# Substitutions in a minibinder against a DUF2845 domain-containing protein

The target is a DUF2845 domain-containing protein from Pseudomonadota.

Target sequence: MTRYRPIIALILLMTCTSAQALRCGNRVVDEGDRDFQVRKRCGEPFWSESWFGVDIIGRHSPLERQREIEWVDWYYNFGPNALMQRLRFRDGVLYAVESLGYGVRSLGEKCRPNMNFIGLSSGELVARCGTPGSRRDARESVVFRPSRGIEEWRERNVQEWVYDFGSNQLNRILLLIDGKVSQAEAEPR

Starting binder: DEIEIEVGSNFFSKRHFLRFLRRFVRRYKEYGEELIEEVLRAFSSHFRKFGMSPEEARRFLEEVMRE

Predicted structure:
Amino acid sequence: MTRYRPIIALILLMTCTSAQALRCGNRVVDEGDRDFQVRKRCGEPFWSESWFGVDIIGRHSPLERQREIEWVDWYYNFGPNALMQRLRFRDGVLYAVESLGYGVRSLGEKCRPNMNFIGLSSGELVARCGTPGSRRDARESVVFRPSRGIEEWRERNVQEWVYDFGSNQLNRILLLIDGKVSQAEAEPR
Amino acid sequence: DEIEIEVGSNFFSKRHFLRFLRRFVRRYKEYGEELIEEVLRAFSSHFRKFGMSPEEARRFLEEVMRE
Repeated sequence: MTRYRPIIALILLMTCTSAQALRCGNRVVDEGDRDFQVRKRCGEPFWSESWFGVDIIGRHSPLERQREIEWVDWYYNFGPNALMQRLRFRDGVLYAVESLGYGVRSLGEKCRPNMNFIGLSSGELVARCGTPGSRRDARESVVFRPSRGIEEWRERNVQEWVYDFGSNQLNRILLLIDGKVSQAEAEPR
Repeated sequence: DEIEIEVGSNFFSKRHFLRFLRRFVRRYKEYGEELIEEVLRAFSSHFRKFGMSPEEARRFLEEVMRE
């Protein structure tokens, strides 16, 4: 009888976090960092937005309840040769980092009435065009139940931004869905 | 009876509202006529606010379904 004893090599699994790190000069921020830590490392954002969402706890149980979530977006501009960054916080904790388009030397310097607005975030709009002449906010709150016991929750932040381009140009009316331009049109005559 | 829509939204304009409906209906078009009926019910006040009769609203939804 031959006994076989395989020698299994121990493979050290080096787990690297898959989170994309943001560099603010020599300082790094990662998902999970607190907002005060990020502010200390990266300074003040040039634009910030916040809103409340809802989290459903104990779904399908007698103890089902809703809890408010505070979402905050911070926008950073690192000049025209670097990508702008959006940092999204959930209840004061860095939840996601998104790279945007290239930054600007000075806020508002790259605004033209005929530029392509579609897909720009609110921070990219502010970077290129400055703050809008007027702004309205609303929520698209729709819950769809395709069958009993199944629920799709849809909440969206909706904004209307109006930019004034002077007496020789019609205003531009922008519809933003979840902080990104989805429609752009000239003001009707 | 099986599908249900709950709406708590405001819309800035008719164009905003109809754009939302087009995306919503296309996403769930597999539910066919049942979806159209529930959309007509759930968004009835919005259709009225934007000056669409029930017949006009149904026609719009049926057109979106065919796209």

All structures and binding effects are computed, not measured.

## E4T+G8L+F12L

Binder strand residue Glu4 forms a salt bridge with target Arg145. In the following loop, Gly8 hydrogen-bonds to the backbone of target Ser141, and Phe12 covers a patch around Ala138 and Val158. Predicted affinity after these substitutions improves, making this design the incumbent.

Thr4 retains backbone pairing without the salt bridge, Leu8 adds packing against target Ser141 and Trp153, and the Leu12 backbone bonds to target Arg136. The added packing plausibly helps, though no substitution is isolated.

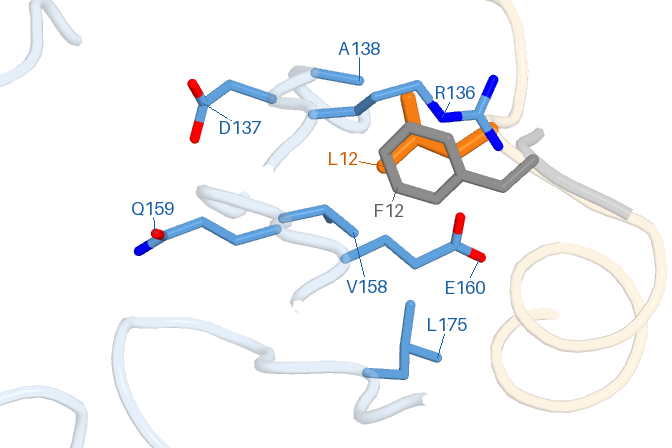
F12L, old side chain gray and new orange, with target residues including Arg136, Ala138 and Val158 in blue. Only one of the repeated predictions is pictured each time, with dashes for its possible hydrogen bonds; some don't hold up in repeat predictions, and the text doesn't count them.

## R23E

Arg23, in the binder's first helix, lies close to target Arg154 and Arg156. One would expect the R23E variant to bind far more tightly than the incumbent, which it replaces. Glu23 forms salt bridges with these arginines, probably turning repulsion into attraction.

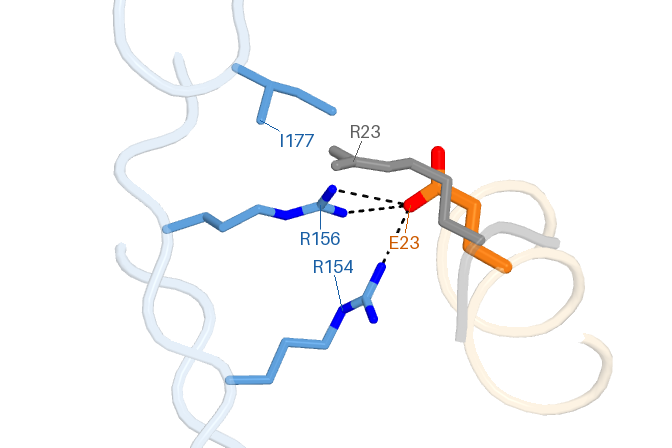
R23E beside target Arg154, Arg156 and Ile177.

## L12R+E23D+F43Y

Binder Leu12 rests against target Arg136, Glu23 pairs with Arg154 and Arg156, and second-helix Phe43 touches target Val142. The predicted verdict is greatly reduced binding, and the incumbent stays. No reliable pose emerges, so repulsion at Arg12 and insufficient reach at Asp23 remain conjectures.

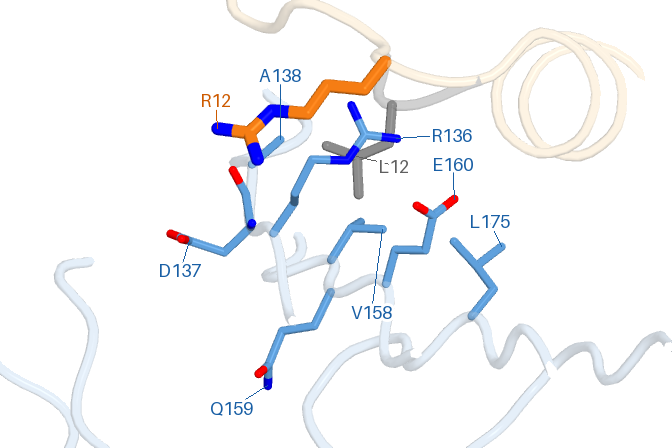
L12R, laid onto the incumbent's pose, near target Arg136, Asp137 and Val158.

## S9P

Binder loop residue Ser9 lies against target Glu140 and hydrogen-bonds to the Ser141 backbone. Computed affinity after S9P falls sharply. Pro9 only grazes the target, and binder Leu8 loses target Trp153. Proline cannot donate a hydrogen bond and may also distort the loop.

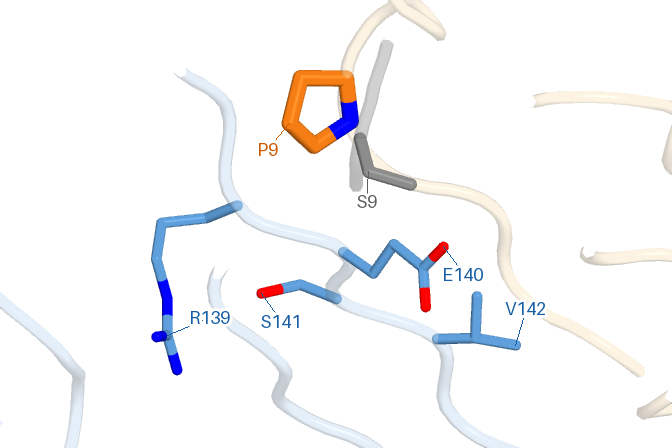
S9P beside target Arg139, Glu140 and Ser141.

## E2P+R19Y+R27K

Near the binder's N-terminus, Glu2 brushes target Arg145, while helical Arg19 and Arg27 meet target Gln183 and Glu152, respectively. One would expect this variant to bind more tightly, and it becomes the incumbent.

Tyr19 spreads across target Leu175, Ser182 and Gln183. Pro2 remains peripheral, and Lys27 lacks arginine's salt bridge and sits near target Arg154. The ring's broader packing is a plausible, unisolated cause.

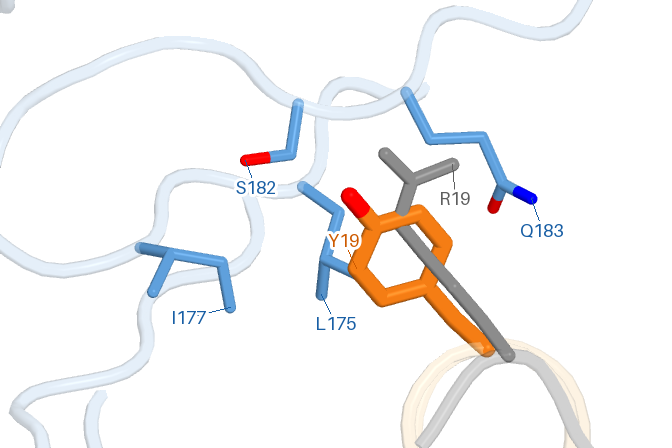
R19Y beside target Leu175, Ser182 and Gln183.

## E6A

Binder strand residue Glu6 pairs with target Val143 through its backbone and Arg145 through its charge. The predicted verdict on E6A is essentially unchanged binding, so Glu6 stays. Ala6 keeps only the backbone bond, suggesting that the salt bridge contributes little.

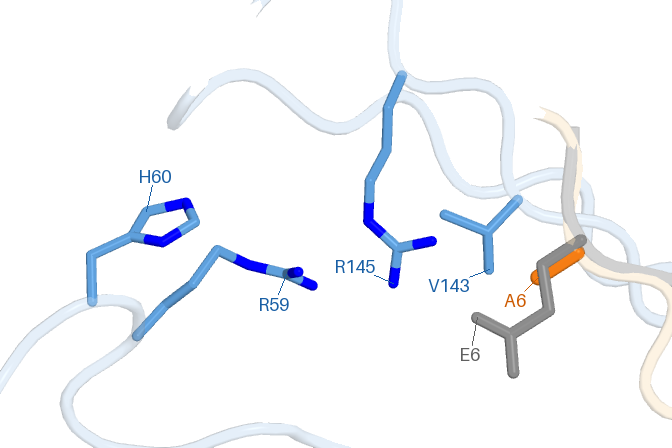
E6A beside target Val143 and Arg145.

## R15E+Y19Q+F24L

On the binder's first helix, Arg15 forms salt bridges with target Glu160 and Glu185, Tyr19 covers Leu175, and Phe24 meets Phe144. Modelled affinity after these substitutions is greatly reduced.

Glu15 and Gln19 scarcely reach target Gln183, and Leu24 makes no lasting contact. An acid facing an acidic patch probably compounds the lost aromatic packing.

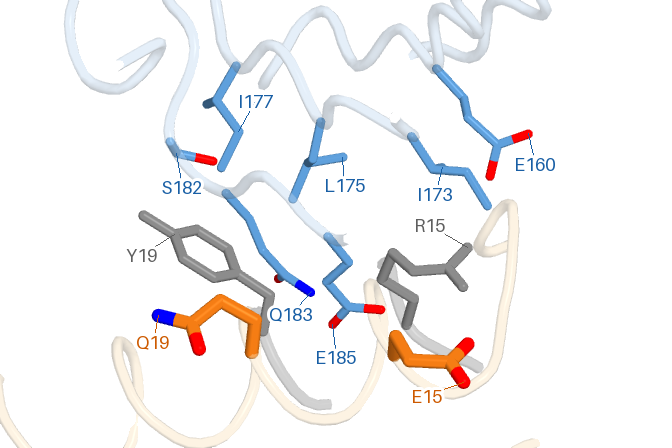
R15E+Y19Q near target Glu160, Leu175, Gln183 and Glu185.

## S9T+Y19T+F20L

Binder Ser9 bonds to target Ser141, Tyr19 covers Leu175, Ser182 and Gln183, and helical Phe20 lies against target Glu140, Val142 and Arg154. One would expect this variant to bind far more weakly than the incumbent.

Thr9 bonds to the backbone of target Arg139 instead, Thr19 bonds to Gln183 but loses Ser182, and Leu20 loses Arg154. The smaller helix side chains may cover the surface less well.

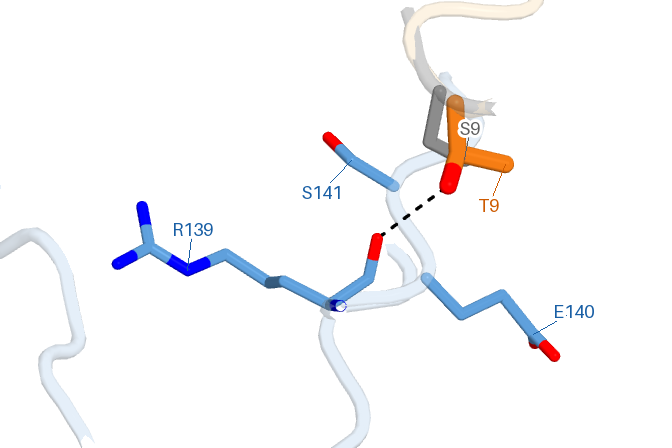
S9T beside target Arg139, Glu140 and Ser141.

## F20L

Binder Phe20, against target Glu140, Val142 and Arg154, now changes alone. The computed verdict is greatly reduced binding. Leu20 trades those partners for target Ile177, and binder Leu12 loses its bond to target Arg136. The ring may help seat the whole binder, and its loss could suffice to explain the preceding result.

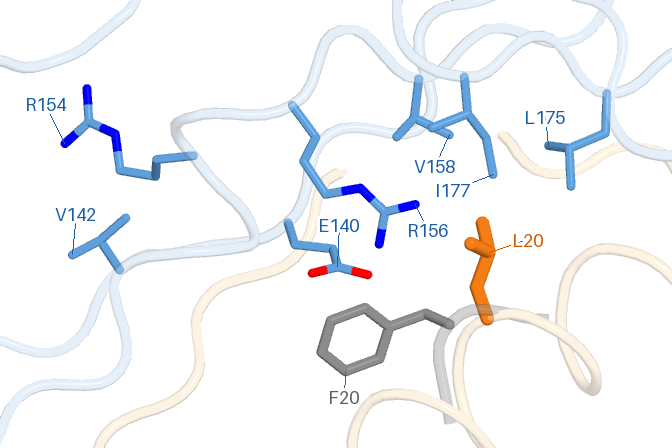
F20L among target Glu140, Val142, Arg154 and Ile177.

## E6R+Y19T+Y28M

Binder Glu6 pairs with target Arg145, Tyr19 covers Leu175, and helical Tyr28 touches target Phe144 while hydrogen-bonding to Glu152. Predicted affinity after these substitutions drops steeply.

Arg6 keeps only backbone pairing, Thr19 reaches only target Gln183, and Met28 retains packing without the hydrogen bond. Since E6A is tolerated, the lost tyrosines or added positive charge seem likelier causes than the missing salt bridge at position 6.

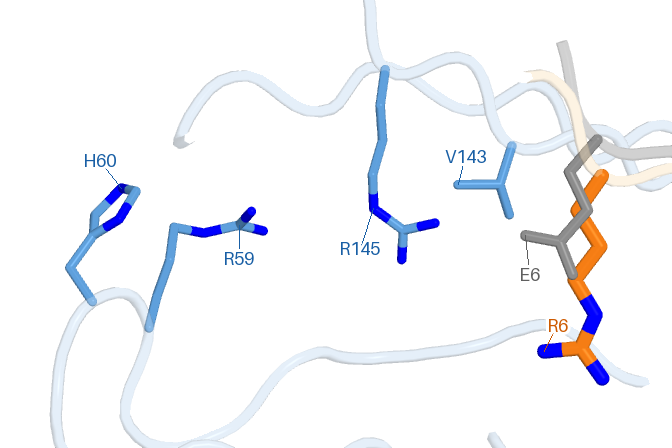
E6R near target Arg59, His60, Val143 and Arg145.

## Y31M

Tyr31, in the binder's first helix, rests on target Phe144 and Pro146. One would expect Y31M to bind more weakly than the incumbent. Met31 keeps the same partners, so the contacts do not explain the decline; a flat ring may simply fit better.

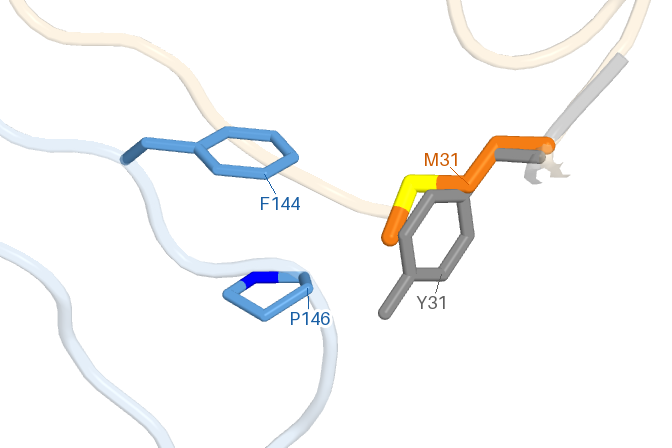
Y31M against target Phe144 and Pro146.

## I5V+Y19K+F20K

Binder strand residue Ile5 touches target Phe144, while Tyr19 and Phe20 cover target Leu175 and Val142, respectively. The predicted verdict is greatly reduced binding. The variant cannot be placed reliably, but lysines would presumably replace aromatic packing poorly, especially near target Arg154.

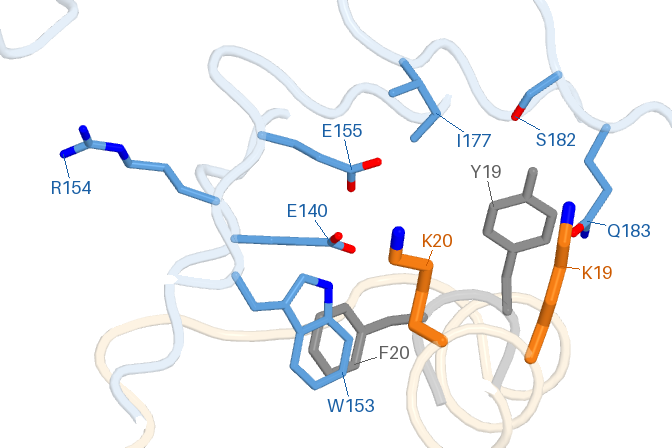
Y19K+F20K with target Glu140, Arg154, Ile177 and Gln183.

## I3P

Binder loop residue Ile3 lies against target Phe144 and Pro146. Computed affinity after I3P is about the same, and Ile3 stays. Pro3 keeps these partners, suggesting that a compact nonpolar residue suffices.

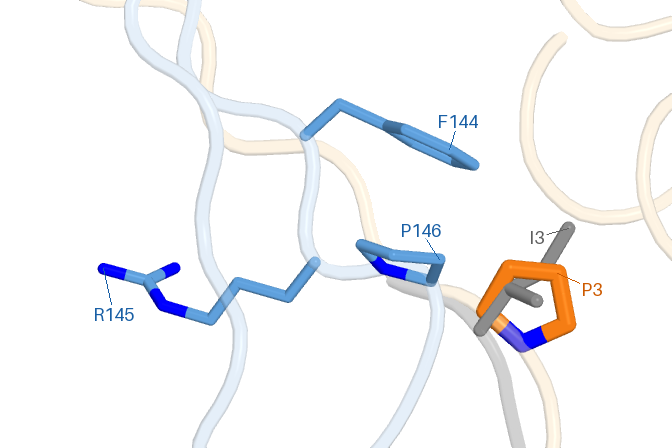
I3P beside target Phe144, Arg145 and Pro146.

## V7Y+L8M+F24N

Binder strand residue Val7 skims target Ser141 and Val142, Leu8 meets Trp153, and Phe24 meets Phe144. One would expect this variant to bind more weakly than the incumbent.

Tyr7 reaches target Glu140, Met8 loses Trp153, and Asn24 exchanges Phe144 for a hydrogen bond to Arg154. The new contacts apparently fail to repay the lost nonpolar packing.

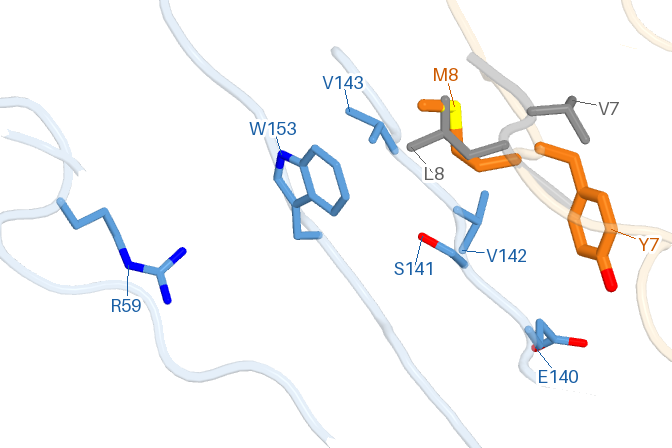
V7Y+L8M near target Glu140, Ser141, Val142 and Trp153.

## I5L+L12K+R15Y

Binder Ile5 touches target Phe144, Leu12 covers the patch spanning Arg136 and Val158, and Arg15 pairs with Glu160 and Glu185. The modelled verdict is greatly reduced binding.

Leu5 retains target Phe144, but Lys12 loses much of its patch while bonding to the Asp137 backbone. Tyr15 packs around target Ile173 and Leu175 without salt bridges. Losses at binder positions 12 and 15 probably dominate.

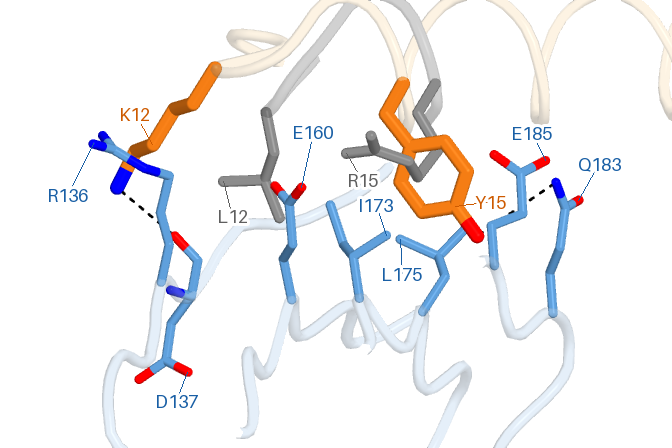
L12K+R15Y near target Arg136, Asp137, Glu160 and Glu185.

## T4S+L12F+Y19R

Binder Thr4 pairs with the backbone of target Arg145, Leu12 bonds to Arg136, and Tyr19 covers Leu175, Ser182 and Gln183. Predicted affinity after these substitutions is reduced, and the incumbent stays.

Ser4 preserves the pairing, Phe12 gains target Leu175 but loses the Arg136 bond, and Arg19 loses Ser182. The result fits a preference for Leu12 and Tyr19 without separating their effects.

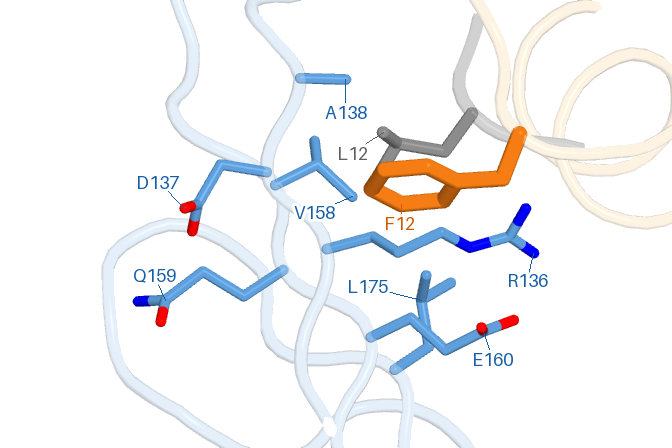
L12F among target Arg136, Ala138, Val158 and Leu175.

## The final design: E2P+E4T+G8L+F12L+R19Y+R23E+R27K

The best design, predicted to bind far more tightly than the starting binder, is: DPITIEVLSNFLSKRHFLYFLREFVRKYKEYGEELIEEVLRAFSSHFRKFGMSPEEARRFLEEVMRE

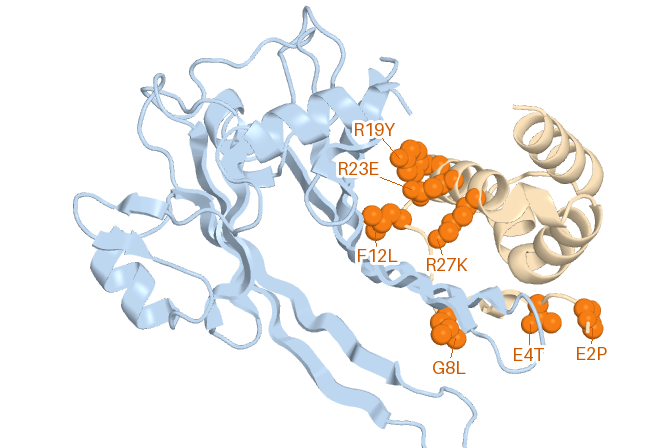
The final complex, target pale blue and binder pale orange, with substituted side chains as orange spheres.

The predictions favor a binder whose positions 4, 6 and 8 pair with the backbone of target Arg145, Val143 and Ser141, while a helix supplies matching charges and aromatic rings. Single substitutions give the firmest guidance: glutamate at binder position 23 opposite target Arg154 and Arg156, phenylalanine at 20 over Val142, serine at 9 bonding to Ser141, and tyrosine at 31 against Phe144 and Pro146.

Combined substitutions suggest, less certainly, leucines at binder positions 8 and 12, arginine at 15 facing target Glu160 and Glu185, and aromatic residues at 19, 24 and 28. Position 3 tolerates proline, and position 6 alanine. The predictions disfavor proline at 9, like charges facing the target's charged patches, and replacement of the helix's interface rings with smaller or more flexible side chains.